The starting design, a 74-residue minibinder, lays a three-stranded sheet against the strands and loops of a plant protein containing a leucine-rich repeat N-terminal domain. All structures and binding effects described here are computed, not measured.

Target: MATCPMRFQRPWLLYILHLYILVNKNGALSPDGEALLRFRNAIISSDGILPLWRPEDTDPCNWRGVTCDLKTKRVIYLSLKNHKLSGPISPDLGKLEHLRVLALYNNNFYGTIPSELGNCTELQGIFLQSNYISGPIPGELGNLTVLQNLLVIF

Starting design: ERFEAVRRFKQFVEDAKPGEQVILLVFDDKGREVLSSEFEADDEEAADEALKELEDILKSDDSPYEIEFFRVRR

Computed backbone of the complex, before any changes:
Amino acid sequence: MATCPMRFQRPWLLYILHLYILVNKNGALSPDGEALLRFRNAIISSDGILPLWRPEDTDPCNWRGVTCDLKTKRVIYLSLKNHKLSGPISPDLGKLEHLRVLALYNNNFYGTIPSELGNCTELQGIFLQSNYISGPIPGELGNLTVLQNLLVIF
Amino acid sequence: ERFEAVRRFKQFVEDAKPGEQVILLVFDDKGREVLSSEFEADDEEAADEALKELEDILKSDDSPYEIEFFRVRR
Repeated sequence: MATCPMRFQRPWLLYILHLYILVNKNGALSPDGEALLRFRNAIISSDGILPLWRPEDTDPCNWRGVTCDLKTKRVIYLSLKNHKLSGPISPDLGKLEHLRVLALYNNNFYGTIPSELGNCTELQGIFLQSNYISGPIPGELGNLTVLQNLLVIF
Repeated sequence: ERFEAVRRFKQFVEDAKPGEQVILLVFDDKGREVLSSEFEADDEEAADEALKELEDILKSDDSPYEIEFFRVRR
């Protein structure tokens, strides 16, 4: 029998492995999705809406409460209003750089408004009323030149 | 003045471009949600329904409502 190592001279085998690797790399969750999972991880209690956010998805655009730009797949609207969500509002929401509307009202969120929301320069509306939010409004929200509405506490 | 918001919302929807999503939120004087409507700008049925619901709320009593609407480009 030929013991020739030329069996390794099938460069198309490396090519096939390369194609296989490329196909399997497309399972990684987008940065916006990762930021949302970190936000979820800060939440202490929920009514079951957030477990439907699946880490194995490639983007968060079909997640309950999440609306994306159809072209870029960036998160533009996060609405988790009217649930029993409890915990702090994670600074990781500031990584949603294209966020236009944040609606978290009527929950049990506590703590302060994270200054990192000032990084979401496209924010038009922030609705946080009917929670247990406290502390000062961060000065960084002054960077939000298109912000039309900020509702925190009545 | 009270129904001025209805005219503003109607014009806002008419000015929206295809591919935009319209969001209408209405709160009472305690910040509680009275209406939440989200629809594609070119969905005329949803737009007409949202407009009708807003009108019905404003006809139901004289309470001050906070009426907020915006568009998000997709």

The binder's L25, F27 and F70 gather around target F127, while its I23 rests on target Y77. Binder E33, S36 and E38 make polar contacts alongside. This design is the first lead.

## Variant 1

F70Y adds a hydroxyl to a third-strand ring that lies against target V101 and F127. The variant ranks far worse, with no reliable placement on the target. Burying a polar group may be costly in this arrangement.

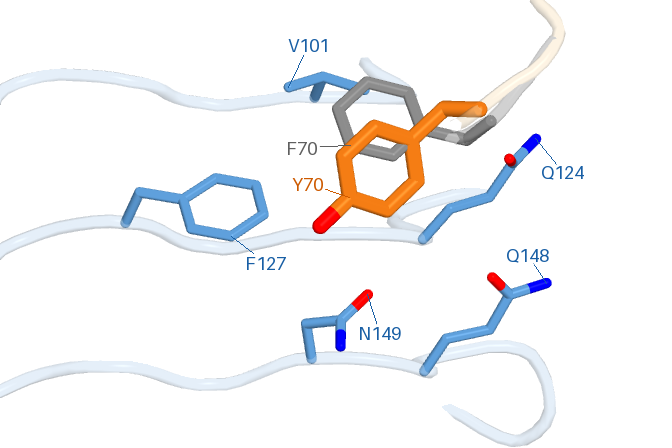
F70Y near target V101 and F127, overlaid on the lead's pose, with old side chains gray, new ones orange and target residues blue. Throughout, dashed lines are the polar contacts of just the one model drawn; the description keeps to bonds found in a majority of the models.

## Variant 2

F70Y is paired with R73P, which removes an arginine close to the like-charged target R100. The pair comes out far behind in the prediction, and docking is uncertain. F70Y alone does likewise, so this says little about proline.

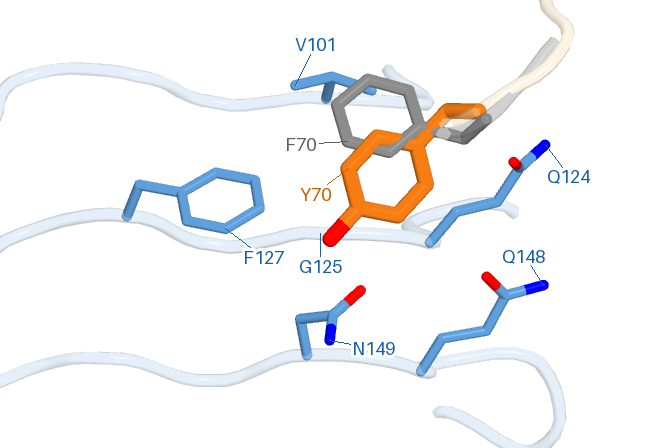
F70Y overlaid near target V101, G125 and F127.

## Variant 3

G31Y and E33Y alter a binder loop. G31's backbone hydrogen-bonds to target Q129, while E33 forms a salt bridge with target K81 and hydrogen bonds with N82 and Y105. The change is computed to be highly unfavorable, leaving no dependable pose. Losing either glycine's flexibility or glutamate's charge could be responsible.

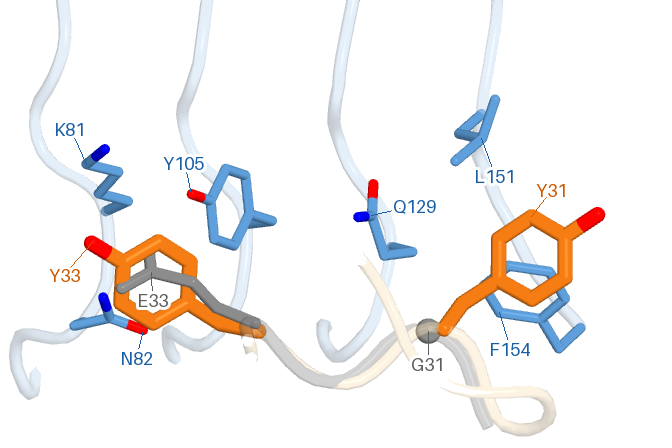
G31Y and E33Y overlaid near target K81, Y105 and Q129.

## Variant 4

E33L replaces the same glutamate, and E68M replaces one that touches target F127 and hydrogen-bonds to N149. This variant ranks far worse and finds no convincing position. Neither new side chain can reproduce those polar bonds, a plausible cause.

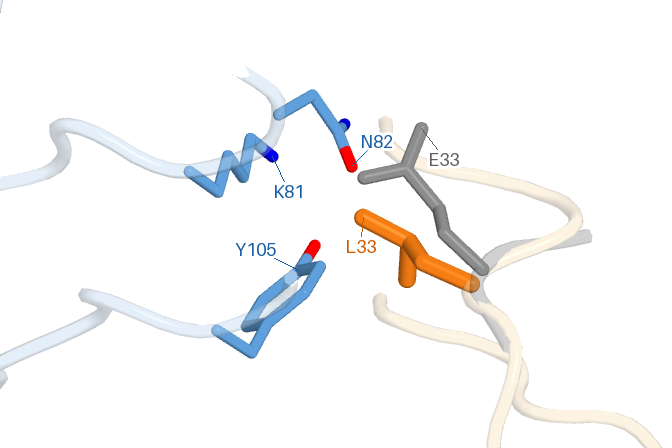
E33L overlaid near target K81, N82 and Y105.

## Variant 5

L25A and F27Y change two first-strand residues that contact target F127, with F27 also reaching Y105 and L151. The prediction puts the variant far behind, its placement unresolved. Trimming one side chain and making the other more polar may weaken the hydrophobic center.

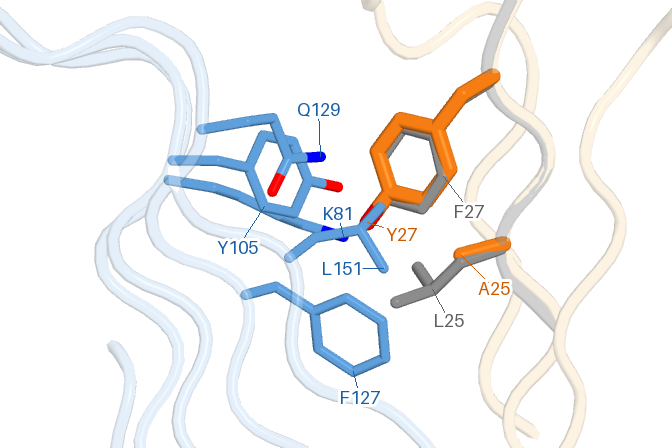
L25A and F27Y overlaid near target Y105, F127 and L151.

## Variant 6

E33R reverses the charge facing target K81, and E68D shortens the partner of target N149. The pair ranks worse, without a trustworthy pose. Repulsion between arginine and lysine is a likely contributor, though neither mutation is isolated.

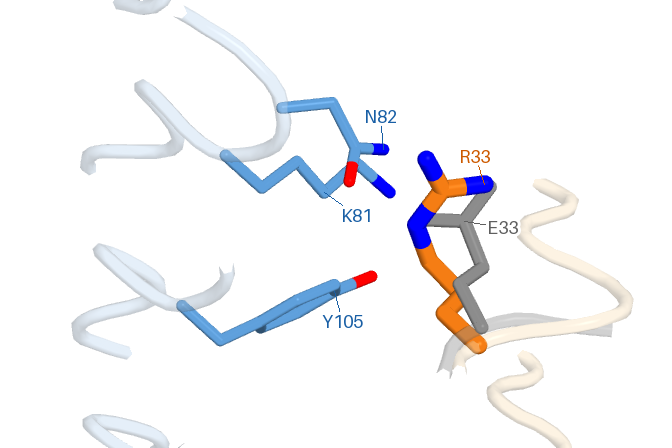
E33R overlaid near target K81, N82 and Y105.

## Variant 7

V72L enlarges a third-strand residue touching target I76, and R74S shrinks the terminal residue beside target L70. The variant comes out ahead in the prediction and becomes the current lead. Binder L72 reaches target Y77 and R100 as well as I76, while S74 keeps the L70 contact. Broader packing or the removal of positive charge could account for the gain.

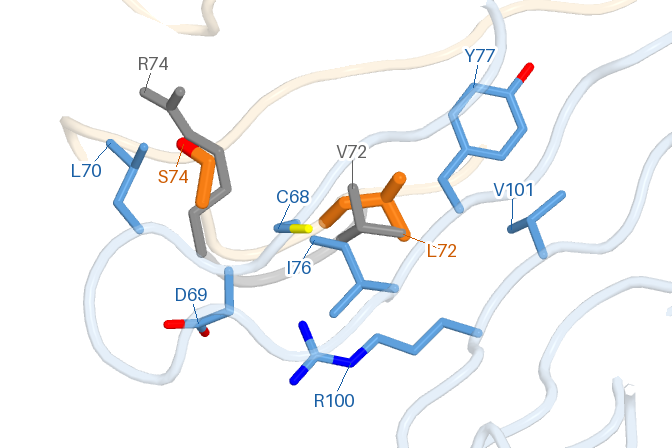
V72L and R74S near target L70, I76, Y77 and R100.

## Variant 8

S74W replaces the new serine next to target L70. It is computed to be unfavorable. Tryptophan touches only that same leucine, so its bulk apparently finds little extra to cover.

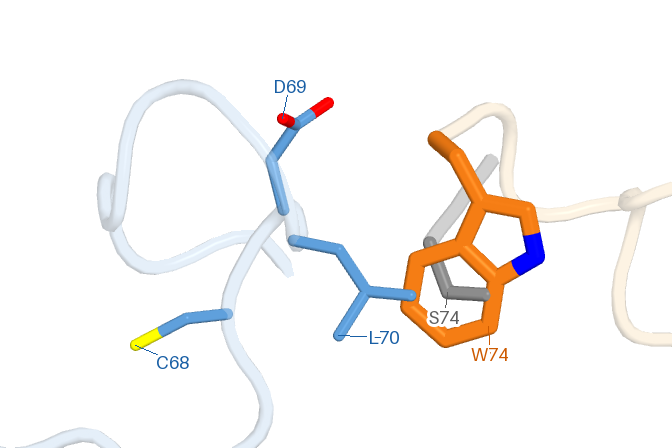
S74W near target D69 and L70.

## Variant 9

Q21M changes a first-strand residue that grazes target T67, and R73P changes one only loosely touching target D69, I76 and R100. The pair ranks far better and is carried into the current lead. Binder M21 settles against target T67 and Y77, and P73 against I76 and R100. Both add nonpolar contact, and proline removes a potential repulsion, but their shares cannot be separated.

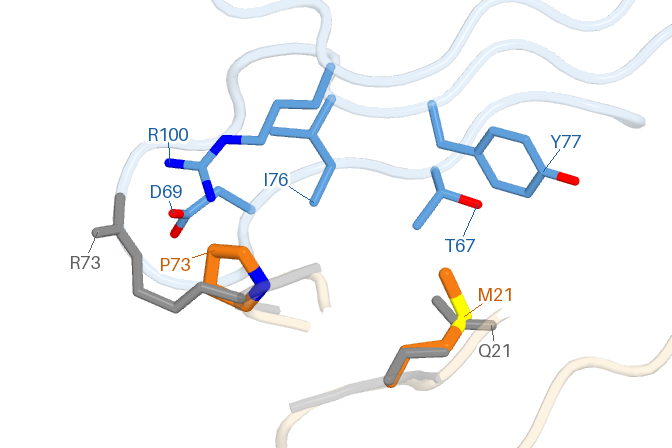
Q21M and R73P near target T67, I76, Y77 and R100.

## Variant 10

E68F puts a ring in place of the glutamate that touches target F127 and bonds to N149. The ranking hardly moves, and the lead stays. Phenylalanine adds contact with target L151 but loses the hydrogen bond, perhaps an even trade.

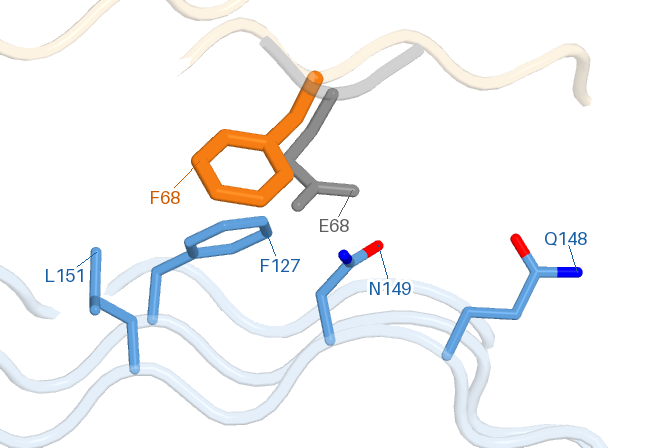
E68F near target F127, N149 and L151.

## Variant 11

E33Y and E68Y replace the glutamates bonded to target K81 and N149, respectively. The result is computed to be strongly unfavorable, with no credible docking. Since binder position 68 tolerates phenylalanine, suspicion falls mainly on the loss of E33.

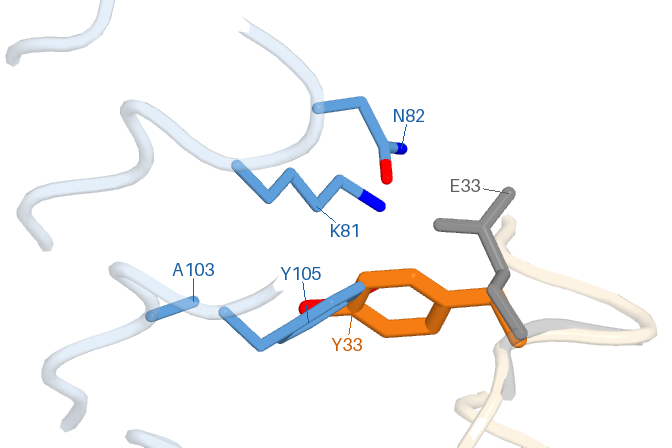
E33Y overlaid near target K81, N82 and Y105.

## Variant 12

E68N substitutes a shorter, neutral amide for the glutamate beside target F127 and N149. It ranks better and joins the current lead. Asparagine keeps both contacts, including the hydrogen bond to N149. It may make that bond without the cost of partly burying a charge.

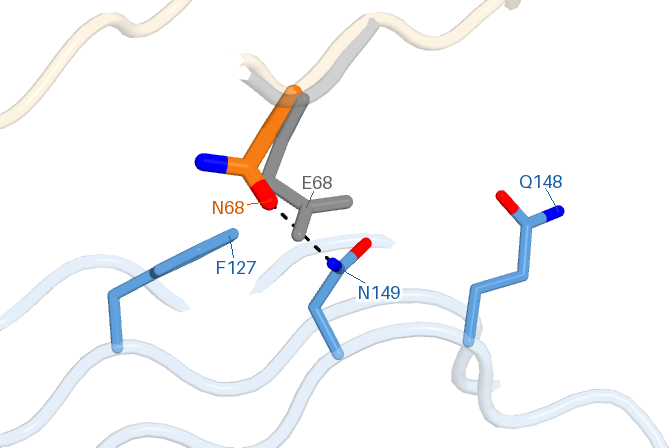
E68N near target F127, Q148 and N149.

## Variant 13

M21L changes a residue lying on target Y77, and F70Y changes a ring that now contacts target V101, Q124, G125 and F127. The variant comes out level in the prediction. Tyrosine keeps those contacts and hydrogen-bonds to target N149, while binder E66 gains contact with target L151. However, leucine only skims T67 and Y77, and binder P73 leaves target I76, so gains and losses may cancel.

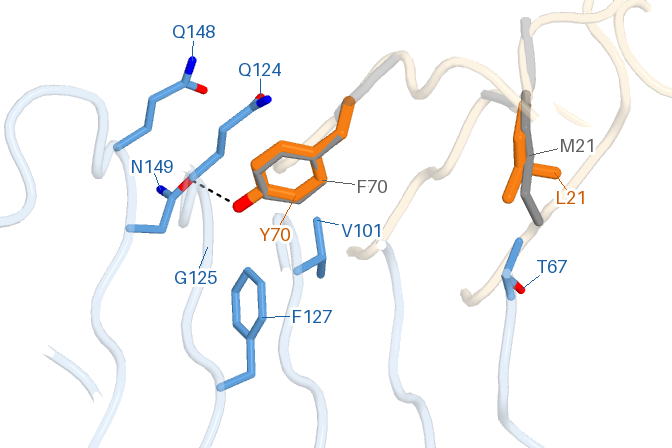
M21L and F70Y near target T67, F127 and N149.

## Variant 14

F27W enlarges the ring set among target Y105, F127 and L151. It ranks far worse than the current lead. Tryptophan retains all three neighbors, but binder M21 loses target Y77 and binder G31 loses its bond to Q129. The larger ring probably shifts how the binder sits.

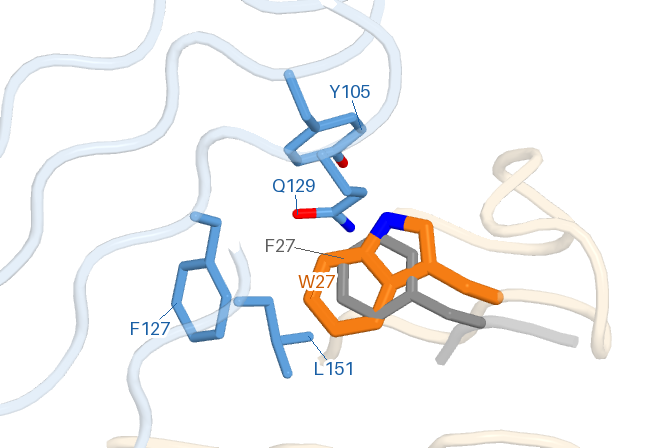
F27W near target Y105, F127, Q129 and L151.

## Variant 15

M21L again replaces the methionine on target Y77, now with E40R at a second-strand position that has no lasting target contact. The computed effect is neutral. Binder R40 finds no partner, L21 makes only glancing contact, and P73 loses target I76. A new contact between binder L72 and target V101 may compensate.

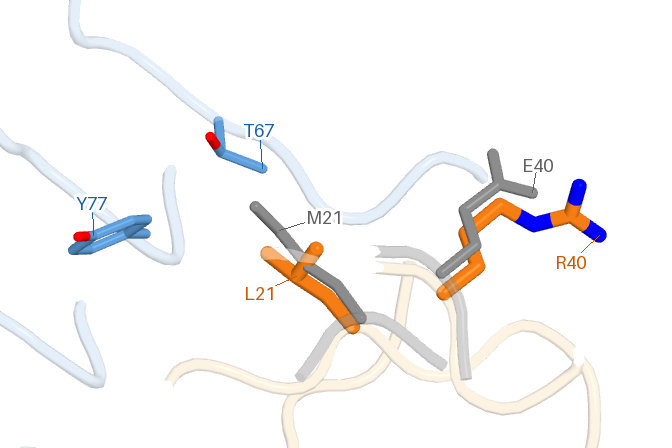
M21L and E40R with target T67 and Y77.

## Variant 16

E40R, outside the contact surface, accompanies F70Y at the ring against target V101 and F127. The pair ranks about even with the lead. Tyrosine again bonds to target N149, and binder M21 picks up target T67. The new bond may just repay the cost of burying the hydroxyl.

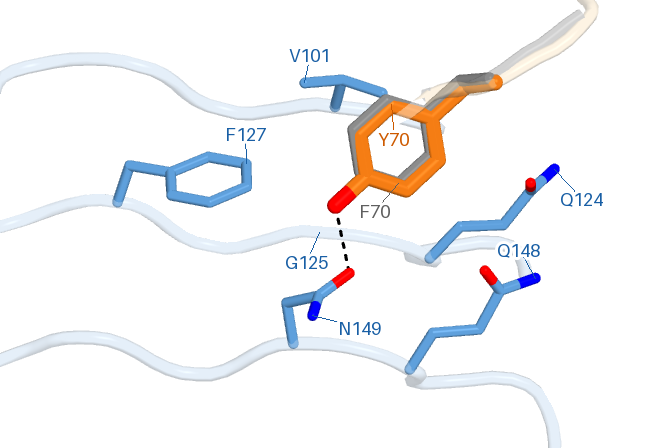
F70Y near target V101, F127 and N149.

## Variant 17

E38D shortens a second-strand glutamate that leans on target Y77 and hydrogen-bonds to it. The prediction shows little change. Aspartate loses steady contact, while binder M21 gains target T67 and P73 gains D69. The lost bond seems dispensable, or is offset by these additions.

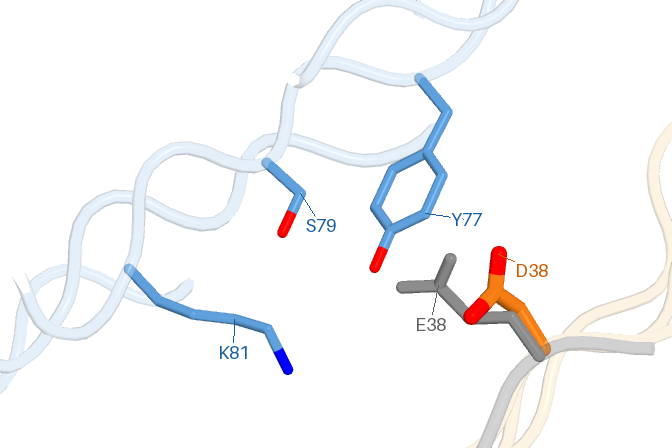
E38D near target Y77, S79 and K81.

## Variant 18

E40R is combined with the loop mutation S63A, and neither original residue holds a target contact. The variant ranks much like the lead. Both replacements stay clear of the target, which probably explains the result, although binder M21 gains target T67.

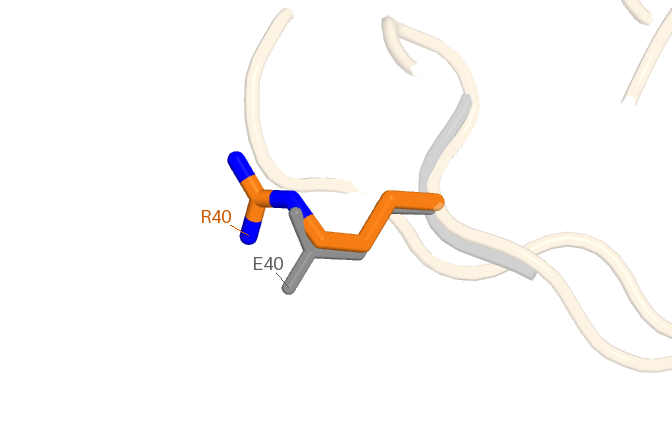
E40R, with no target residue close enough to draw.

## Variant 19

E4A alters a helix residue away from the interface, while F70Y revisits the ring against target V101 and F127. The outcome is a near tie in the prediction. Alanine makes no steady contact, and tyrosine again bonds to target N149. Its tolerance here, unlike in the starting design, suggests that the surrounding interface matters, though the contacts do not establish why.

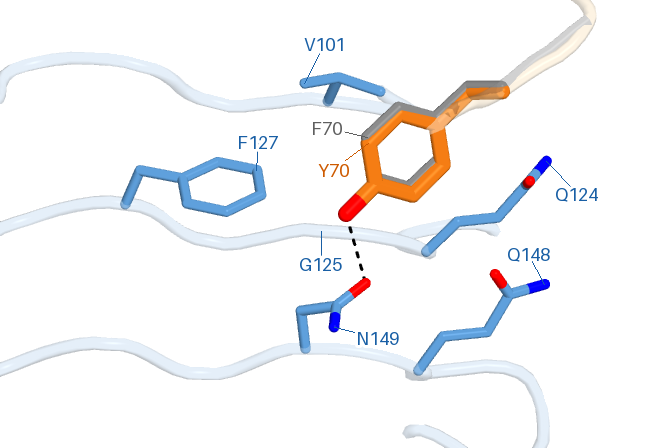
F70Y near target G125, F127 and N149.

## The resulting design

The best design overall is variant 12, carrying Q21M, E68N, V72L, R73P and R74S. It ranks far better than the start, and its interface is predicted with confidence.

Final design: ERFEAVRRFKQFVEDAKPGEMVILLVFDDKGREVLSSEFEADDEEAADEALKELEDILKSDDSPYEINFFRLPS

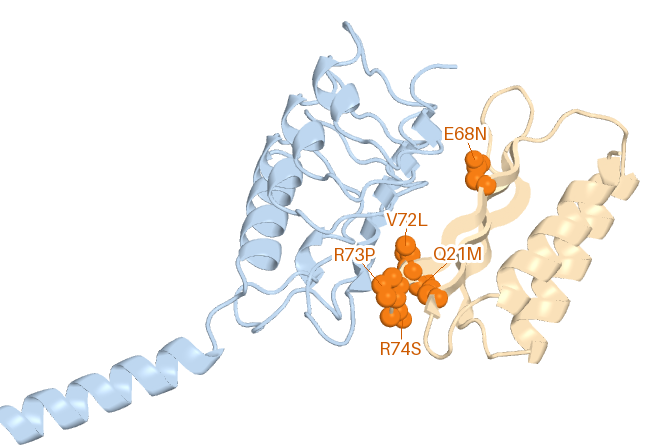
The final complex, with the target pale blue, the binder pale orange and side chains that differ from the start as orange spheres.

## What the target wants

The predictions favor a hydrophobic center around target F127, supplied by binder L25, F27 and F70. Phenylalanine suits position 27, where tryptophan is strongly disfavored. Tyrosine at 70 ranges from very costly to neutral, depending on the rest of the design.

They also favor nonpolar coverage of target I76, Y77 and R100, provided by binder M21, I23, L72 and P73, with a small residue at 74 preferred to tryptophan.

At the polar rim, binder position 68 does best with a neutral amide facing target N149. Binder G31 and E33 are worth keeping for their bonds to target Q129, K81, N82 and Y105. Every variant replacing E33 falls behind in the prediction, although each carries a second mutation. Binder E38 can be shortened with little computed effect, and the changes tried at the noncontacting positions 4, 40 and 63 offer no evident gain.